The target is a bacterial DUF5615 domain-containing protein: MRRVLLDESLPRRLGGVLSGLEVVTVNEAGWSGTKNGELLRLASEHFDVFLTGDKNLPHQQNLRKISLGVVVVGGYSTKLEDLLPLVPRIREGIERVSGGELIIVEPE

The starting design is a 63-residue minibinder: MLTPEERRRKRREYERELREFIETIEAFLRKNPGGAPPETLAAFLLLVRTETARLARVYAEVL

Co-folded model of the target and the binder:
């Protein structure tokens, strides 16, 4: 079972609809307010996947150097009702992403 | 031990979360008046089930 860290850029209720996965929010991990570089380093020690709505993160960070897989979710909206249609692809991305890789899940 | 101020803050947080949940339900229904694809509907119904159970437990704690 993959452990998923849910970034603060996404609604926390998204974790509840990702059944079968162990989803922990940044706040539940005790890392609220941690900057992306430090957050990714902490996450790589405790989690398999980082799920975020921050589309700038791949341009800011060298993801190849960490064991964490990253899934970036959402188009122009990260409201939960707009993410619900994406849930099957989000689940697939979480299951398939390898450490150091990036998967992007957006509306078609 | 919750102070009276902490209890009031938790109650306001509960009320805000409930409002946001209701708004999410309403927005989903407005965007899907004729229904949604089966997997989208399944995700929506799971959201409703899990959030309703969670909010009911939290509400009991702030009574």

The site is mostly helical. On the target, Val17, Leu80, Leu84, Pro85, Val87 and Pro88 form a nonpolar surface, accompanied by Gly16, the loop residue Ser19, the basic Arg12, Arg13 and Arg91, and the acidic Glu81 and Asp82. The binder meets it with two helices.

Every structure and binding effect described here is computed, not measured. Each step makes substitutions in the best binder so far, called the baseline.

What do E20R and E51D do together?

Predicted binding is far weaker, and the starting design remains the baseline. The binder's Glu20 and Glu51, one on each helix, both form salt bridges with target Arg13. Reversing one charge and shortening the other side chain probably undoes that pairing, though the variant cannot be reliably placed on the target.

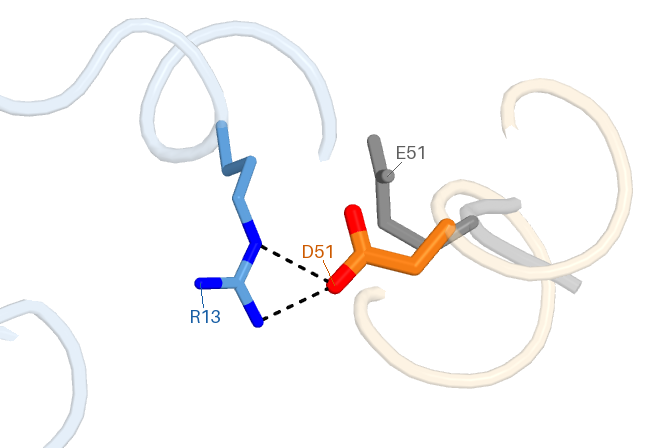
E51D is shown beside target Arg13, with the old side chain gray, the new one orange and the target blue. The close-ups each come from a single predicted structure, whose polar contacts are dashed; some don't hold up in repeat predictions, and the text doesn't count them.

How does the design fare with K31D, A43M and E51Y?

By the model, it is much less likely to bind, and its position is uncertain. In the baseline, Lys31 pairs with target Asp82, Ala43 rests against target Val87, and Glu51 pairs with target Arg13. Charge repulsion, crowding by methionine and a lost salt bridge could each contribute.

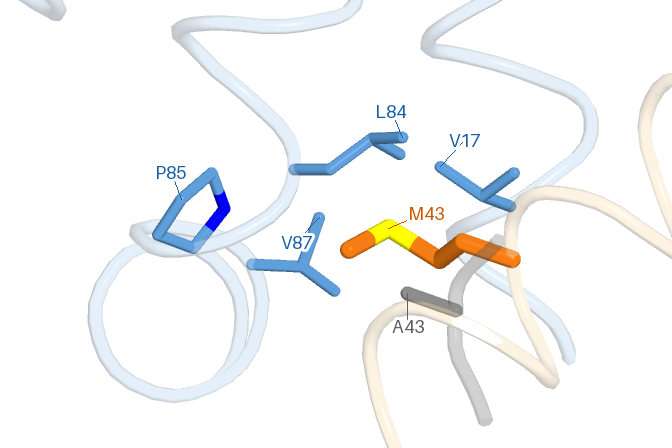
A43M is shown with target Val17, Leu84, Pro85 and Val87, the variant overlaid on the earlier design's pose.

What follows from F21Y and L46H?

The pair is inferior by the score and is dropped. Binder position 21 only grazes target Arg13 with either ring. His46 keeps the leucine's contact with target Val17, reaches Ser19 and hydrogen-bonds to the Gly16 backbone. These added contacts do not explain the decline.

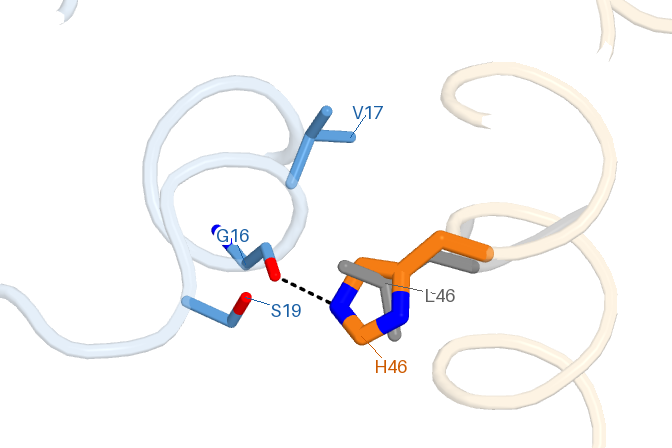
L46H is shown with target Gly16, Val17 and Ser19.

And F21I alone?

It is predicted to be tolerated, with essentially no change. Isoleucine, on the first helix, sits against target Arg13 more fully than phenylalanine does, but the closer contact brings no evident benefit. The baseline keeps Phe21.

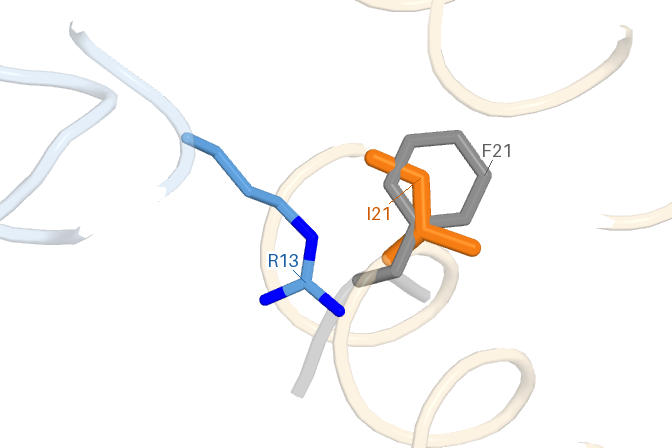
F21I is shown beside target Arg13.

What happens with E17L, E39K and E51N?

This step is predicted to be severely damaging and yields no dependable complex. The binder's Glu17 and Glu51 form salt bridges with target Arg12 and Arg13 respectively, while its Glu39 lies against target Pro88. Removing three acids plausibly spoils the charge match, but no single substitution can be blamed.

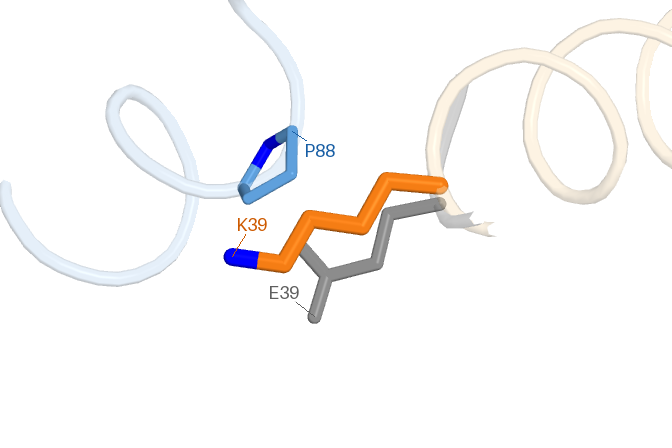
E39K is shown near target Pro88, with the variant superimposed on the earlier design's pose.

How do E39V and L47Y compare with the baseline?

They make predicted binding much weaker, leaving the binder's placement in doubt. Its Leu47, on the second helix, nestles among target Arg13, Val17 and Leu80, where a larger, more polar tyrosine may not fit. The valine introduced opposite target Pro88 could also matter.

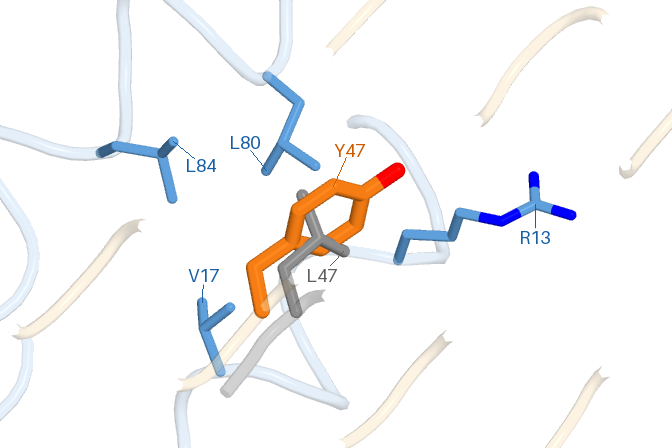
L47Y is shown with target Arg13, Val17, Leu80 and Leu84.

What is the effect of E17Q with E39Y?

The variant is far inferior by the score, with no trustworthy arrangement on the target. Glutamine lacks the charge that binder Glu17 offers target Arg12, and tyrosine adds bulk near target Pro88. Either could be responsible, and the starting design is still the baseline.

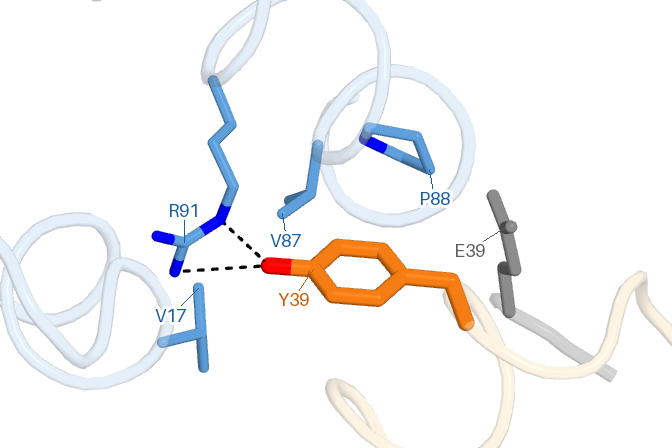
E39Y is shown with target Val17, Val87, Pro88 and Arg91.

Where do L46R and R54H lead?

Predicted binding is stronger, and both enter the baseline. Binder Arg46 retains the contact with target Val17 and adds a hydrogen bond to Ser19, while binder Thr50 now meets target Gly16. The old Arg54 holds a positive charge near target Arg12 and Arg13, whereas the largely neutral histidine just brushes Arg12. Reduced repulsion may help, but its share cannot be separated from that of the new contacts.

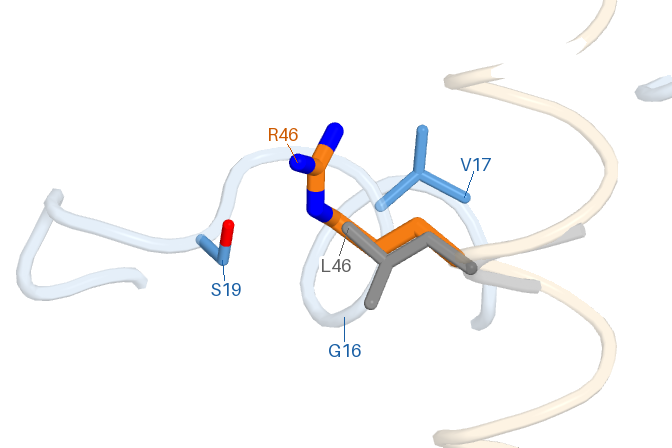
L46R is shown with target Gly16, Val17 and Ser19.

What does E51D do by itself?

The model finds this design far less likely to bind, so Glu51 stays. In the current baseline, that glutamate bridges to both target Arg12 and Arg13. Aspartate pairs only with Arg13, and binder Thr24 also loses touch with target Leu80. Since the charge is unchanged and the side chain is one carbon shorter, reach appears to matter greatly here.

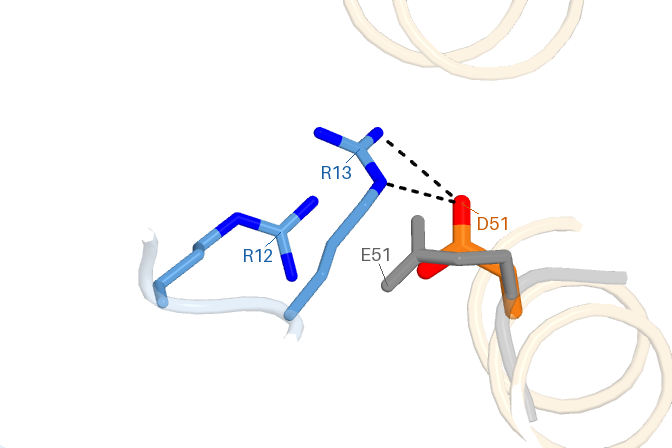
E51D is shown with target Arg12 and Arg13.

What comes of combining E15R, A43V and R46E?

The combination is predicted to be advantageous and becomes the baseline. Where Ala43 meets only target Val87, Val43 also reaches Val17 and Leu84, suggesting a better-filled nonpolar patch. Binder position 46 keeps its contact with target Val17 and its hydrogen bond to Ser19 despite the charge reversal. Binder position 15 has no lasting contact before or after. None of the three can be credited alone.

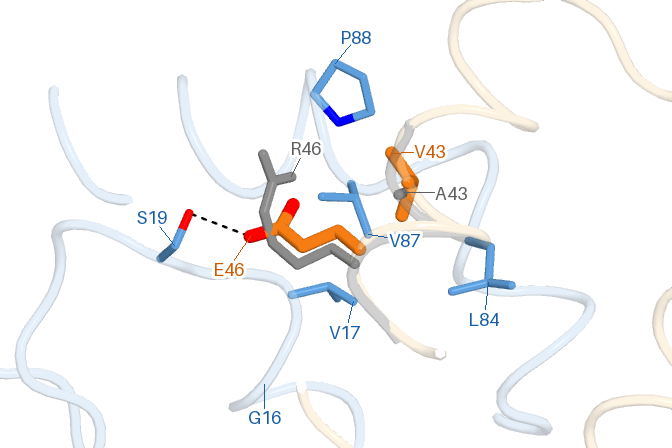
A43V and R46E are shown with target Gly16, Val17, Ser19, Leu84, Val87 and Pro88.

How does the binder respond to E17Q and E46L?

Its predicted binding weakens, and neither is kept. Binder Glu17 forms salt bridges with target Arg12 and Arg13, plus a backbone hydrogen bond with the latter; glutamine manages only a hydrogen bond to Arg12. Leu46 still touches target Val17 but cannot hydrogen-bond to Ser19, and binder Thr50 parts from target Gly16. The lost polar interactions are a likely cause.

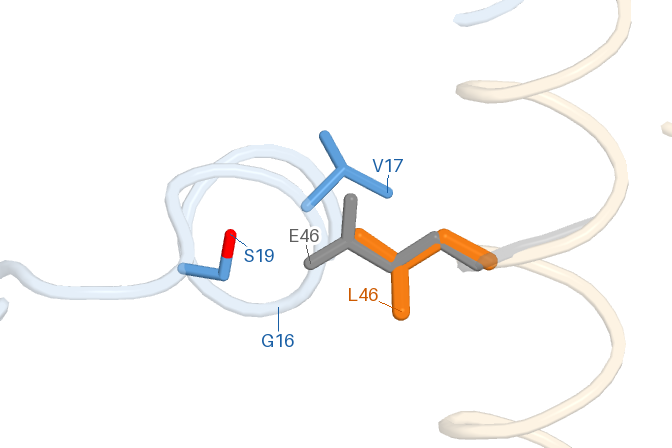
E46L is shown with target Gly16, Val17 and Ser19.

What about T40M with E51R?

By the score, this step is greatly inferior, and no convincing complex emerges. The binder's Thr40 lies against target Pro85, where methionine needs more room. Arginine at binder position 51 replaces the acid pairing with target Arg12 and Arg13, probably turning attraction into repulsion.

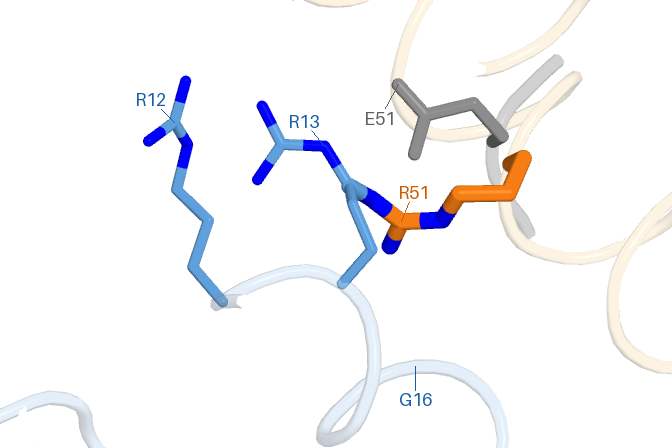
E51R is shown with target Arg12, Arg13 and Gly16.

What does K31G change?

It leaves the design less likely to bind, by the model, and is set aside. Binder Lys31 lies along target Glu81 and forms a salt bridge with Asp82, while glycine maintains no contact. The cost may come from losing that charge pair, from glycine loosening the first helix, or both.

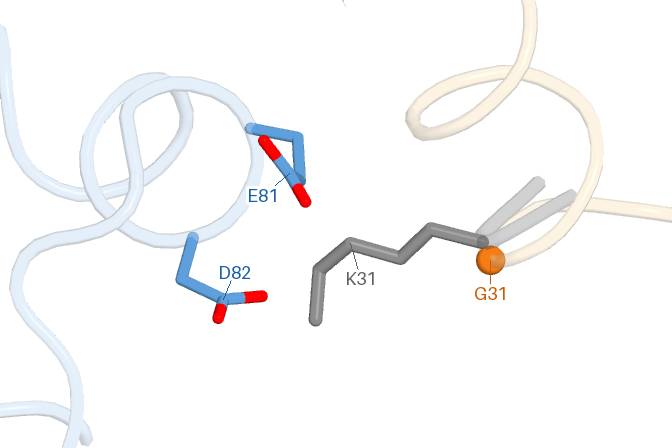
K31G is shown with target Glu81 and Asp82.

How does H54Y turn out?

Predicted binding is much stronger, and Tyr54 joins the baseline. By this stage the histidine hydrogen-bonds to target Arg12, and tyrosine instead packs against that residue. A broad aromatic ring can lie along an arginine without bringing a like charge, which may explain the gain. As the only substitution in this step, it earns the credit.

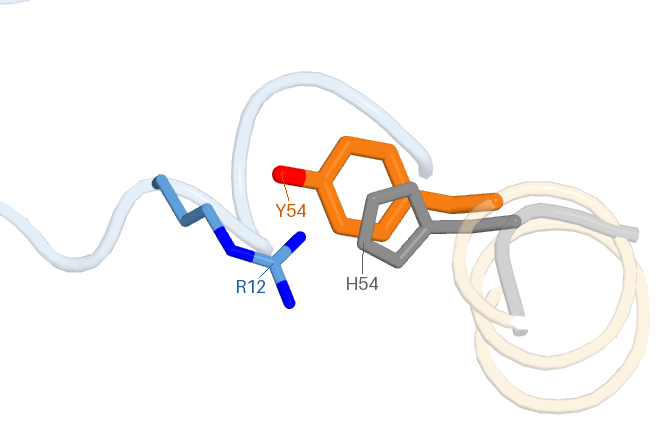
H54Y is shown beside target Arg12.

What results from A27P, L47P and Y54Q?

The set is predicted to be highly damaging, and the model cannot settle on a bound position. In the baseline, Ala27 touches target Glu81, Leu47 sits among target Val17, Leu80 and Leu84, and Tyr54 covers target Arg12. A proline in each helix likely distorts the scaffold, and glutamine removes the aromatic ring as well.

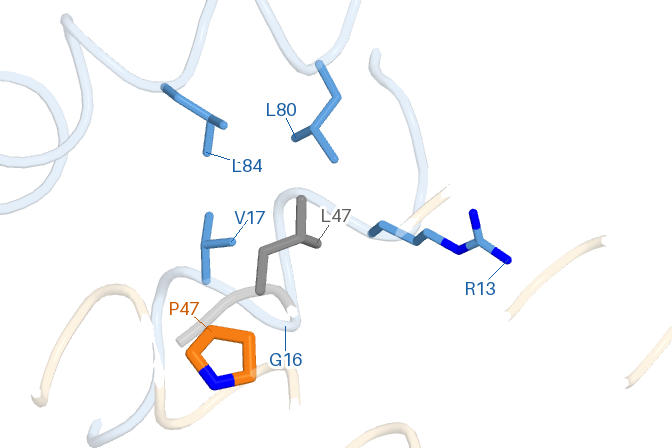
L47P is shown with target Arg13, Gly16, Val17, Leu80 and Leu84.

And E46L together with Y54R?

This variant is far inferior by the score and is discarded. Binder Glu46 now has a salt bridge to target Arg91 besides its hydrogen bond to Ser19, and leucine loses both, keeping only the Val17 contact. Arg54 gives up the tyrosine's packing against target Arg12 and puts a positive charge near target Arg13. Both changes plausibly contribute.

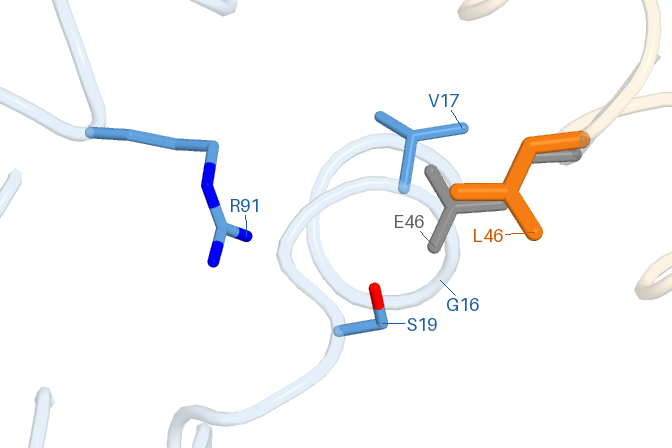
E46L is shown with target Gly16, Val17, Ser19 and Arg91.

The best design overall carries E15R, A43V, L46E and R54Y relative to the start, and its predicted binding is far stronger, with a confidently modelled interface. Its sequence is: MLTPEERRRKRREYRRELREFIETIEAFLRKNPGGAPPETLAVFLELVRTETAYLARVYAEVL

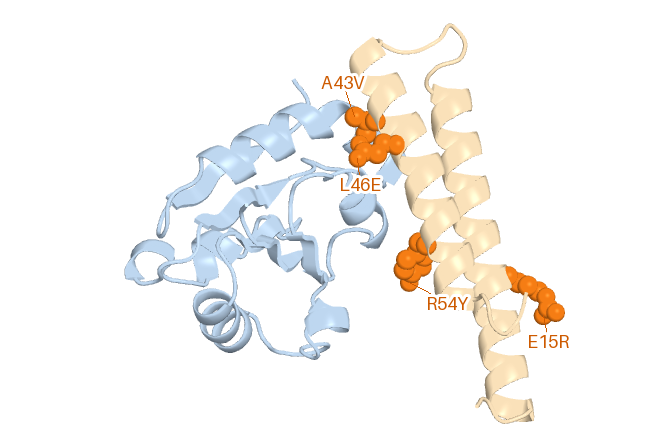
The whole final complex is shown with the target pale blue, the binder pale orange and side chains that differ from the start as orange spheres.

What, then, does this target want from a binder?

The predictions favor acids and an aromatic ring around target Arg12 and Arg13. The binder's Glu17 and Glu51 pair with both arginines, its Glu20 pairs with Arg13, and its Tyr54 lies against Arg12. Single substitutions support glutamate's full length at 51, tyrosine at 54, and lysine at 31 opposite target Asp82.

On the nonpolar surface, they favor moderately sized aliphatic side chains, the binder's Val43 and Leu47, alongside its Phe28 and Phe44 against target Leu84. At binder position 46, glutamate can reach both target Ser19 and Arg91. These preferences are less certain, since they rest on combined substitutions or on contacts alone.

The predictions argue against positive charges facing the target's arginine pair, shortening or neutralizing the acids there, glycine at binder position 31, and probably a bulky ring at 47 or prolines within the helices.